# Mutating a minibinder against a RelE/ParE family toxin

The target is a type II toxin-antitoxin system RelE/ParE family toxin from Alteromonadaceae.

Target sequence: MSKYKIIFALEAKQDLIEIQNYIYEDSQSLAIADNFVLDLFQTLTGSLPSFPFKHPVYKRNIRKFVFPEHTHYCAYFKVDEVQSQIIVLAITNTSQYTRYRDL

Starting binder: MSLEERLKELSGKLQEAAFKFAREDSDDKDREEYKKLLDEYEKLLDEVKDPTAKKKFRRYFMQAFLDFLIEEQEKKQEQ

Predicted structure:
Amino acid sequence: MSKYKIIFALEAKQDLIEIQNYIYEDSQSLAIADNFVLDLFQTLTGSLPSFPFKHPVYKRNIRKFVFPEHTHYCAYFKVDEVQSQIIVLAITNTSQYTRYRDL
Amino acid sequence: MSLEERLKELSGKLQEAAFKFAREDSDDKDREEYKKLLDEYEKLLDEVKDPTAKKKFRRYFMQAFLDFLIEEQEKKQEQ
């Protein structure tokens, strides 16, 4: 099995929308905010499918991906080996509360 | 055409340009087209006087943009 299909949970999509709004409010630039979110999306879809297990386990079956170009952000995902899927569960600033803190 | 209709039309063009920009084989022309459309969209959005409506249009665009990107990623994964 050489490549995993990446799936975004509804909550992870909502996280990206909230990140866009946060960056927009901080920068007052739609271009900066949209490009930031696009970069996060491209980084995940480009990085996770080939080698999902190289990223450390956070808790239980959830792994943590730290964005190399934006190290204050991370994504939480799980791997379904039976279906060859990666499910992105959350995308957040590393200093913020995550809904997966109390797993 | 109303302001809302103009924003929706431009949003569709911007989504397609963003996808081309996101491709591995994108070039400088693809990047310039995306930036041009985004600037045009932001200028049009600035014509919206009501801050609440302005925020709703911006969030609606981002929602539609992500839905489009996710759908295109899923199509790519089925190949």

All structures here are computed, so every effect on binding is a prediction, not a measurement.

## Arginine 58 to phenylalanine

Arg58, in the binder's third helix, hydrogen-bonds to target Asn21, forms a salt bridge with Glu25 and rests against Tyr24 and Leu30. The predicted consequence of mutating it to phenylalanine is weakened binding. The ring keeps the Tyr24 and Leu30 contacts but cannot supply the polar ones, which probably explains the loss. The starting design remains the incumbent, the best so far.

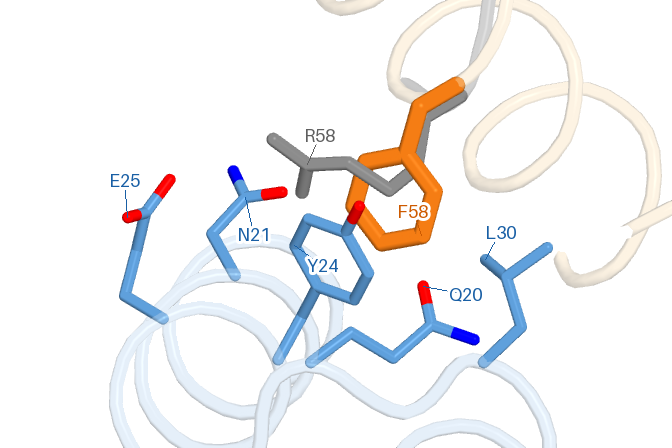
Arginine 58 (gray) to phenylalanine (orange), with target Asn21, Tyr24, Glu25 and Leu30 in blue. The close-ups each come from a single predicted structure, whose polar contacts are dashed; the text goes by what most predictions agree on, which may be fewer bonds.

## Glutamine 77 to leucine

Near the end of helix 3, Gln77 lies against target Lys5 and Ile6 and hydrogen-bonds to the Ile6 backbone. As a variant of the incumbent, the leucine mutant is predicted to be a weaker binder. Leucine touches only Lys5, and having no polar tip, it likely gives up an anchor on the target's strand.

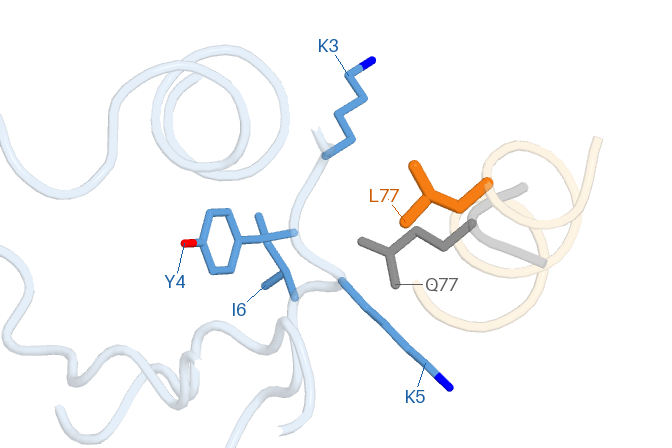
Glutamine 77 to leucine, beside target Lys5 and Ile6.

## Arginine 58 to isoleucine, isoleucine 70 to glycine, glutamate 78 to isoleucine

In helix 3, Arg58 reaches target Asn21 and Glu25, Ile70 nestles against Phe8, Lys13 and Phe41, and Glu78 pairs with Lys5. Assuming the binder acquires all three mutations, the modeled complex will be far less stable. No reliable binding arrangement emerges. Removing charge pairs and a hydrophobic side chain together may be too much, though the effects cannot be separated.

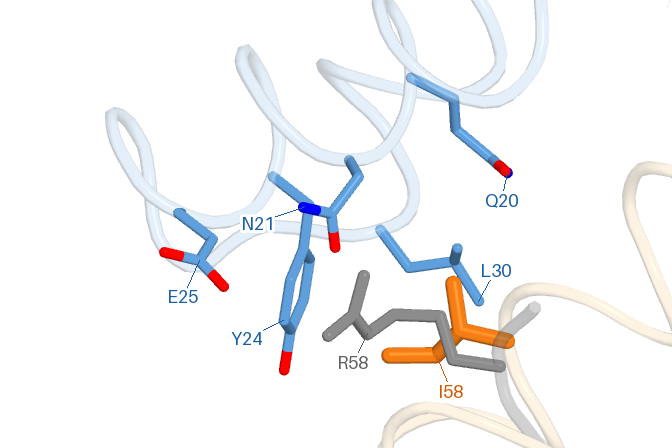
Arginine 58 to isoleucine, with target Asn21, Tyr24, Glu25 and Leu30.

## Lysine 55 to glutamine, leucine 69 to glutamate, glutamine 73 to lysine

Along helix 3, Lys55 grazes target Asn21, Leu69 sits on Leu38 and Phe41, and Gln73 meets Ile6 and Thr45. If the binder undergoes these mutations, its complex is expected to form much less readily. The model finds no convincing placement. One plausible cause is the cost of burying new charges against a largely nonpolar patch.

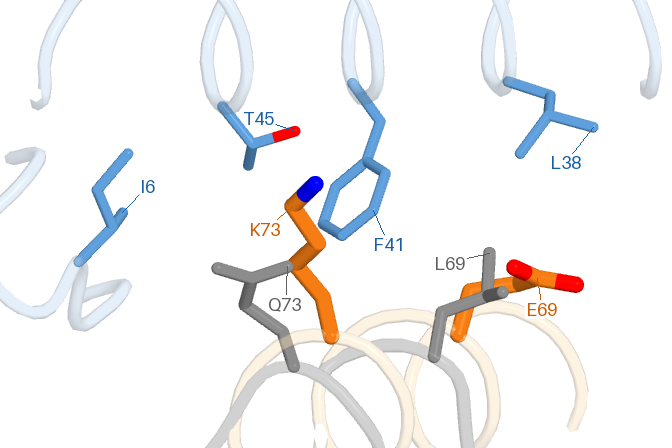
Leucine 69 to glutamate and glutamine 73 to lysine, with target Ile6, Leu38, Phe41 and Thr45.

## Tyrosine 34 to phenylalanine, arginine 58 to phenylalanine, leucine 66 to tyrosine

Tyr34 in helix 2 skims target Asp34 and Asn35. In helix 3, Arg58 bonds to target Asn21 and Glu25, while Leu66 contacts Lys13, Leu16 and Ile17. The predicted outcome for engagement of the target is a large loss, with no trustworthy pose. Phe58 alone costs less, so the other mutations probably add to the damage, perhaps through crowding by Tyr66.

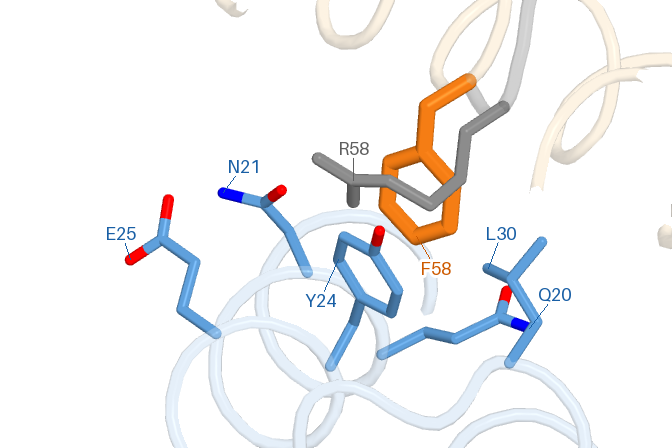
Arginine 58 to phenylalanine, near target Asn21, Tyr24, Glu25 and Leu30.

## Isoleucine 70 to phenylalanine

Ile70 in helix 3 fits against target Phe8, Lys13 and Phe41. The computed consequence of phenylalanine here is essentially preserved binding. The ring also reaches target Leu16, but binder Asp67 loses its salt bridge to Lys13 and binder Arg58 its hydrogen bond to Asn21. Gains and losses may cancel, and Ile70 stays.

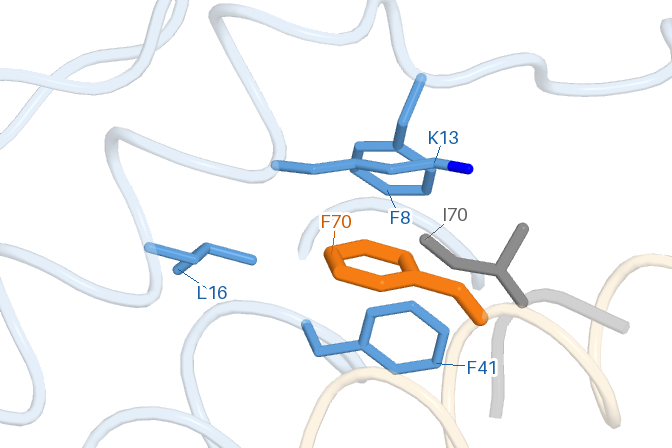
Isoleucine 70 to phenylalanine, among target Phe8, Lys13, Leu16 and Phe41.

## Leucine 38 to methionine

The binder's Leu38, in helix 2, leans on target Leu30 and Ala31. The methionine mutant is predicted to be about as effective a binder as the incumbent. It keeps those contacts and extends to target Asp34, suggesting that either flexible hydrophobic side chain serves. Leucine is retained.

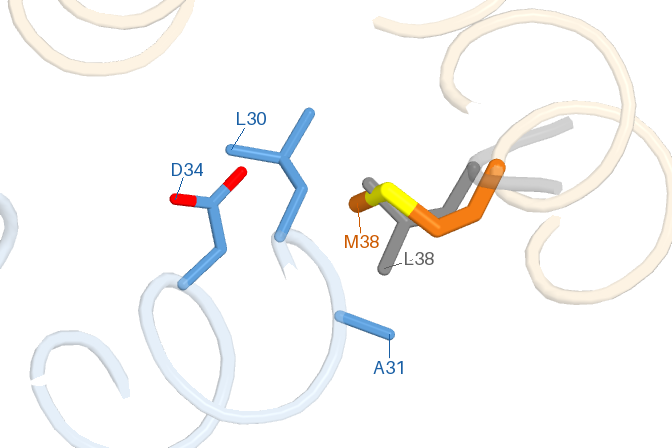
Leucine 38 to methionine, beside target Leu30, Ala31 and Asp34.

## Alanine 18 to leucine, glutamine 73 to leucine, glutamate 78 to aspartate

Ala18 in helix 1 has no lasting target contact. In helix 3, Gln73 touches target Ile6 and Thr45, and Glu78 pairs with Lys5. With these mutations, the modeled complex will be about as stable as before. Leu18 stays clear of the target, Leu73 settles on target Phe8, Phe41 and Thr45, and Asp78 keeps the salt bridge. The set seems tolerated but is not adopted.

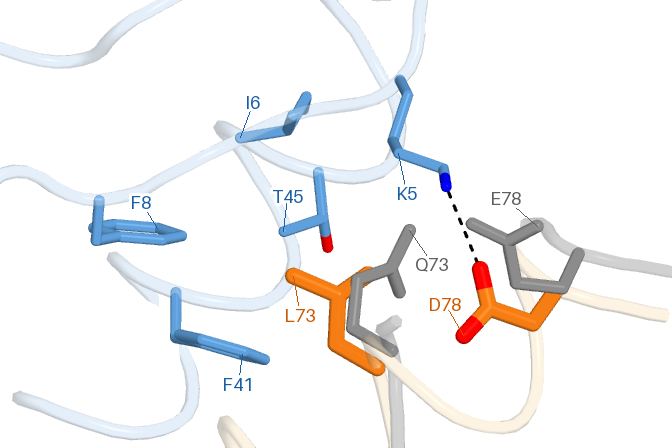
Glutamine 73 to leucine and glutamate 78 to aspartate, with target Lys5, Phe8, Phe41 and Thr45.

## Glutamate 42 to aspartate, arginine 59 to glutamate, leucine 69 to phenylalanine

Glu42 in helix 2 hydrogen-bonds to the backbone of target Leu30. In helix 3, Arg59 pairs with target Glu18, and Leu69 covers Leu38 and Phe41. If the binder undergoes these mutations, its complex is predicted to form less readily. Asp42 and Phe69 preserve their predecessors' contacts, whereas Glu59 merely brushes target Asn21. The charge reversal near Glu18 is the likeliest cause, though it is not tested alone.

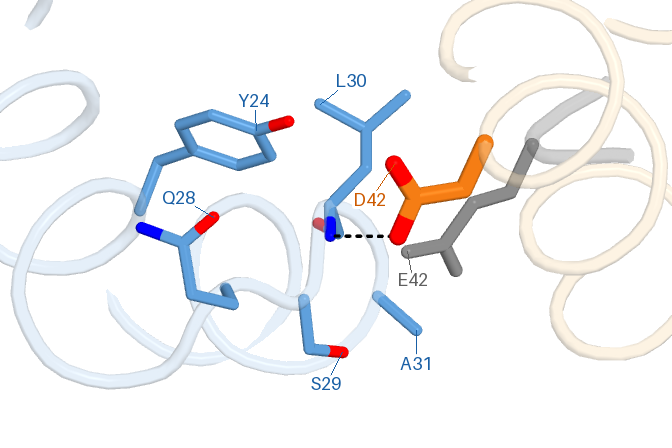
Glutamate 42 to aspartate, beside target Ser29 and Leu30.

## Phenylalanine 21 to lysine, methionine 62 to glutamine, glutamine 73 to tyrosine

Phe21 in helix 1 rests on target Leu38. In helix 3, Met62 touches target Ile17, Gln20 and Val37, and Gln73 touches Ile6 and Thr45. The predicted outcome for engagement is a large improvement, and this mutant becomes the incumbent.

Lys21 still reaches target Leu38, Gln62 lies against Gln20 and Leu30, and Tyr73 covers Phe41 and Thr45. Binder Arg59 also gains a hydrogen bond to target Asn21. An aromatic ring may suit Phe41, and glutamine the polar Gln20, but no single mutation can be credited.

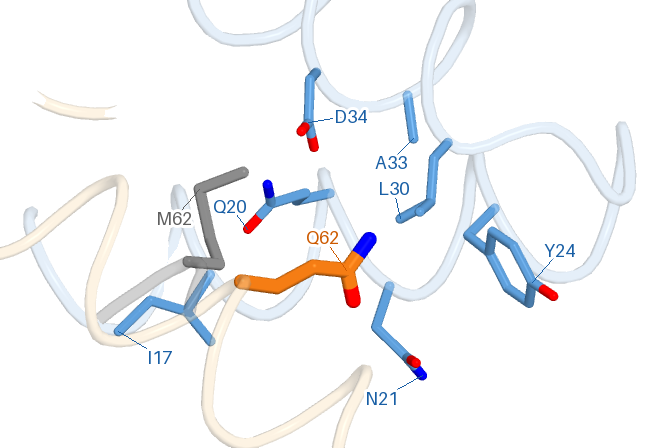
Methionine 62 to glutamine, with target Ile17, Gln20 and Leu30.

## Leucine 45 to methionine

Leu45 in helix 2 makes no persistent contact with the target. The predicted consequence of methionine here is greatly weakened binding. Met45 makes none either, yet binder Lys21 and Tyr34 leave target Leu38, and binder Arg59 loses its bond to Asn21. Direct contacts do not explain this; the binder's own helix packing may have shifted.

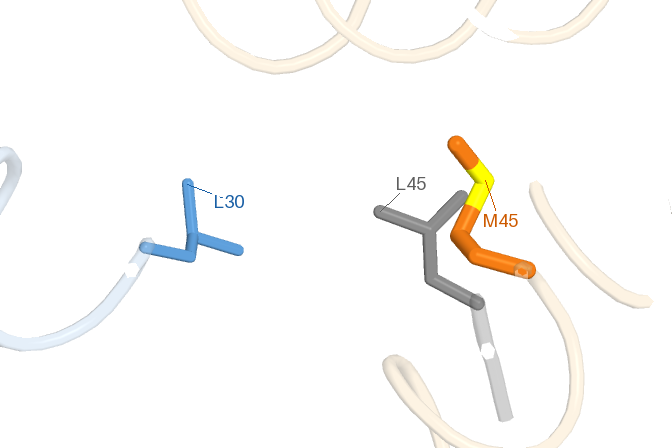
Leucine 45 to methionine, near target Leu30.

## Alanine 18 to glycine

In the incumbent, Ala18 of helix 1 only just reaches target Leu38. The glycine mutant is predicted to be a stronger binder and becomes the new incumbent. Gly18 has no stable target contact, but binder Phe61 now meets target Leu30 and Asp34, and binder Tyr34 trades its hydrogen bond from Asn35 to Asp34. Removing the methyl group may let neighbors settle differently, although the cause is uncertain.

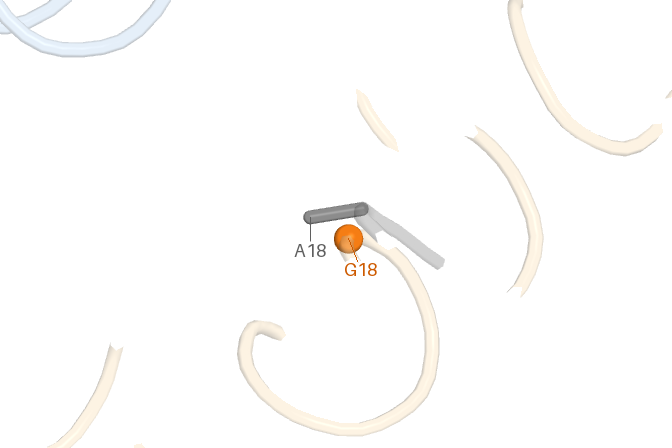
Alanine 18 to glycine, with no target residue close enough to draw.

## Arginine 58 to serine

Arg58 in helix 3 still spans target Asn21, Tyr24, Glu25 and Leu30. Assuming the binder acquires serine here, the modeled complex will be far less stable. Ser58 touches only Tyr24, and binder Lys55 picks up the salt bridge to Glu25 without rescuing the mutant. Polarity without length and charge appears insufficient.

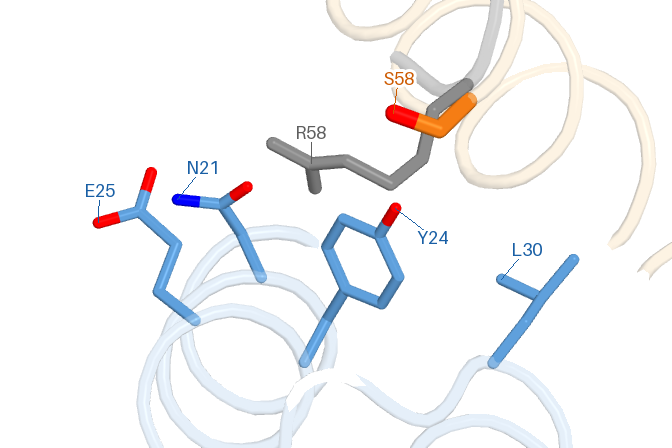
Arginine 58 to serine, facing target Asn21, Tyr24, Glu25 and Leu30.

## Serine 2 to threonine, glutamate 42 to histidine, glutamine 63 to alanine

Ser2, in the opening loop, has no regular target contact. Glu42 in helix 2 bonds to the target's Leu30 backbone, and Gln63 in helix 3 lies on Ile17. After these mutations, the complex is expected to form far less readily. His42 bonds to target Asp34 instead, binder Leu38 slips off Leu30 and Ala31, and neither Thr2 nor Ala63 engages the target. Losing the backbone anchor, the Ile17 contact or both could be responsible.

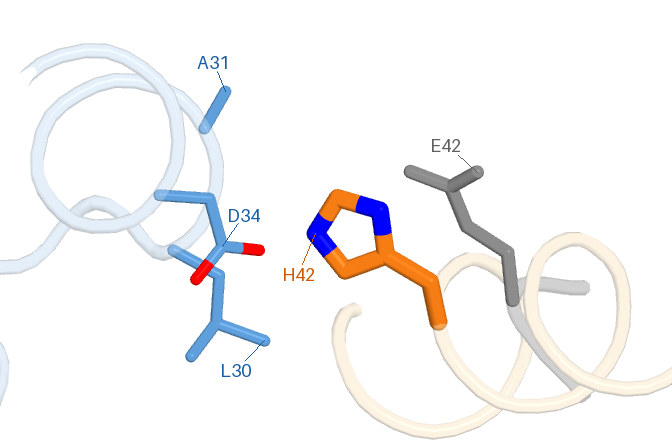
Glutamate 42 to histidine, with the old binder laid onto the new pose, beside target Leu30, Ala31 and Asp34.

## Lysine 56 to glutamate

Lys56 in helix 3 has no sustained target contact. The predicted outcome of glutamate here is no real change in engagement. Glu56 also stays off the target, presumably why reversing the charge matters so little. The incumbent keeps lysine.

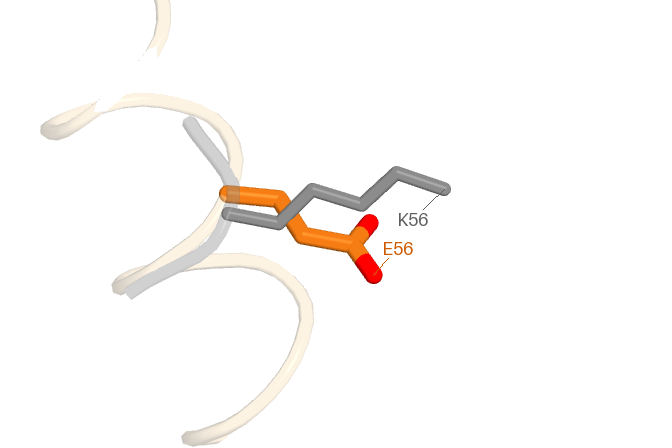
Lysine 56 to glutamate, with no target residue near enough to show.

## Arginine 59 to asparagine, glutamine 63 to leucine, tyrosine 73 to leucine

In helix 3, Arg59 engages target Glu18 and Asn21, Gln63 touches Ile17, and Tyr73 covers Phe41 and Thr45. The computed consequence of these mutations is much weaker binding. Both leucines keep the old partners, and Asn59 bonds to Asn21, but the Glu18 salt bridge disappears. That loss and the smaller side chain at 73 are both plausible contributors.

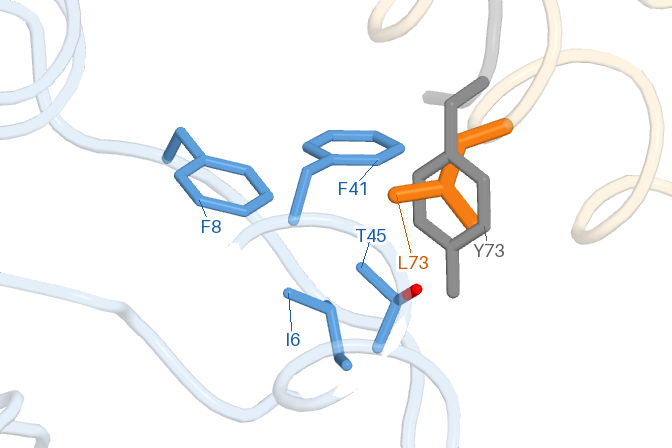
Tyrosine 73 to leucine, against target Phe41 and Thr45.

## Arginine 58 to tryptophan

Arg58 in helix 3 lays its stem on target Tyr24 and Leu30 while its tip binds Asn21 and Glu25. The tryptophan mutant is predicted to be a far weaker binder than the incumbent. Trp58 keeps only the nonpolar contacts, and neighboring Arg59 loses its salt bridge to target Glu18. As with phenylalanine, bulk seems no substitute for a charged tip.

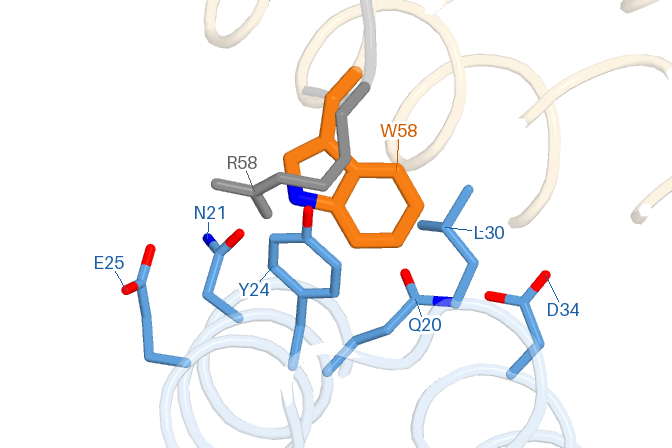
Arginine 58 to tryptophan, with target Asn21, Tyr24, Glu25 and Leu30.

## Glutamine 77 to glutamate

Gln77, late in helix 3, contacts target Lys5 and bonds to the Ile6 backbone. Assuming the binder acquires glutamate here, the modeled complex will be less stable. Glu77 hardly reaches Lys5 despite their opposite charges, and the backbone bond is gone. Like leucine, glutamate lacks the amide's hydrogen-bond donor, which may be what this strand needs.

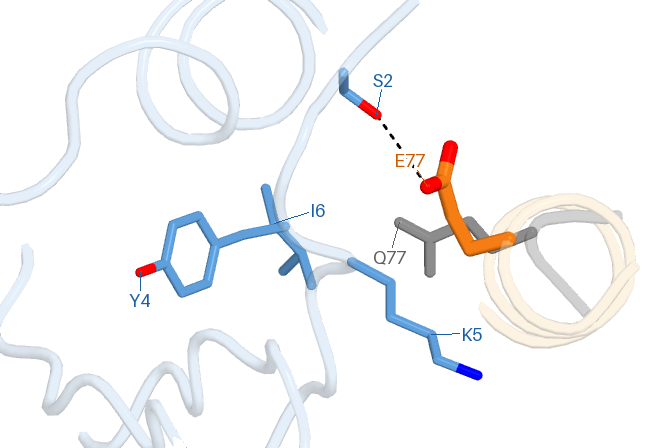
Glutamine 77 to glutamate, near target Lys5 and Ile6.

## Glutamine 62 to phenylalanine

Gln62, midway along helix 3, rests on target Gln20. If the binder undergoes mutation to phenylalanine, its complex is predicted to form much less readily. The ring spreads across target Gln20, Asn21, Tyr24, Leu30 and Ala33, but binder Arg59 loses Asn21 and binder Tyr34 loses target Leu38. A rigid ring may displace its neighbors, so a broader footprint need not help.

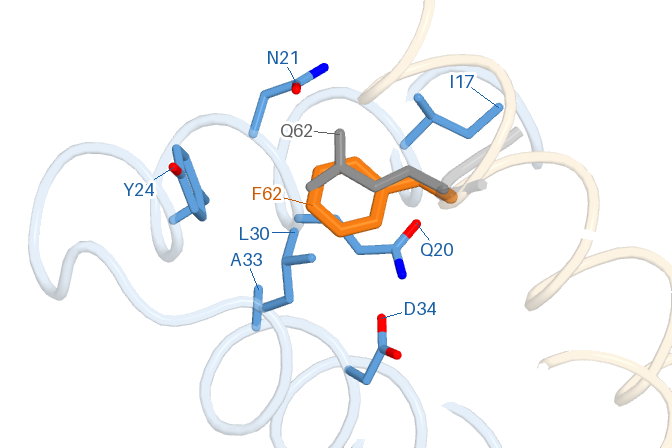
Glutamine 62 to phenylalanine, among target Gln20, Asn21, Tyr24, Leu30 and Ala33.

## The final design

The best design overall carries alanine 18 to glycine, phenylalanine 21 to lysine, methionine 62 to glutamine and glutamine 73 to tyrosine. It is predicted to bind far better than the start, with a confidently modeled interface.

Final binder: MSLEERLKELSGKLQEAGFKKAREDSDDKDREEYKKLLDEYEKLLDEVKDPTAKKKFRRYFQQAFLDFLIEEYEKKQEQ

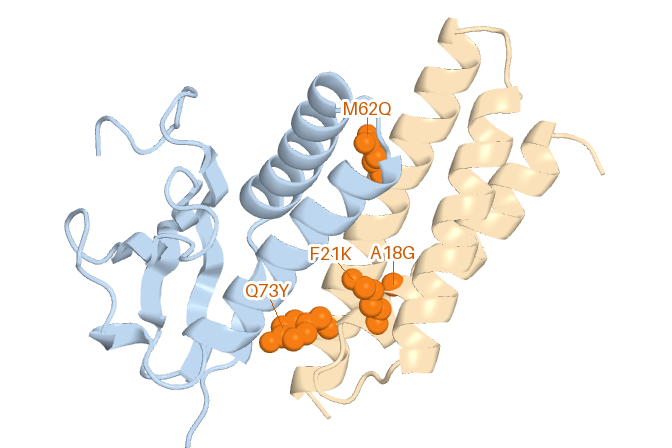
The final complex, with the target pale blue, the binder pale orange and the mutated side chains as orange spheres.

## What this target wants from a binder

The predictions favor an interface carried mainly by helix 3. Arg58 has the clearest support, since its long, positive side chain serves target Asn21, Tyr24, Glu25 and Leu30 at once. They also favor Gln77 for the target's Ile6 backbone and, on evidence from combined mutations only, Arg59 for Glu18 and Asn21 and an acid at binder position 42 for the Leu30 backbone.

Hydrophobic side chains at binder positions 66, 69 and 70 cover target Leu16, Ile17, Leu38, Phe41 and Phe8, with binder Phe61, Phe65 and Leu38 adding packing around target Leu30, Asp34 and Leu38. Binder positions 38 and 70 tolerate methionine and phenylalanine, respectively. Lys21, Gln62 and Tyr73 are favored as a set, and Gly18 in that background.

The predictions argue against replacing Arg58 or Gln77, placing phenylalanine at 62 and, less certainly, introducing charges at 69 and 73. Positions without target contacts deserve care too: 56 accepts a charge reversal, yet even methionine in place of Leu45 carries a large predicted cost.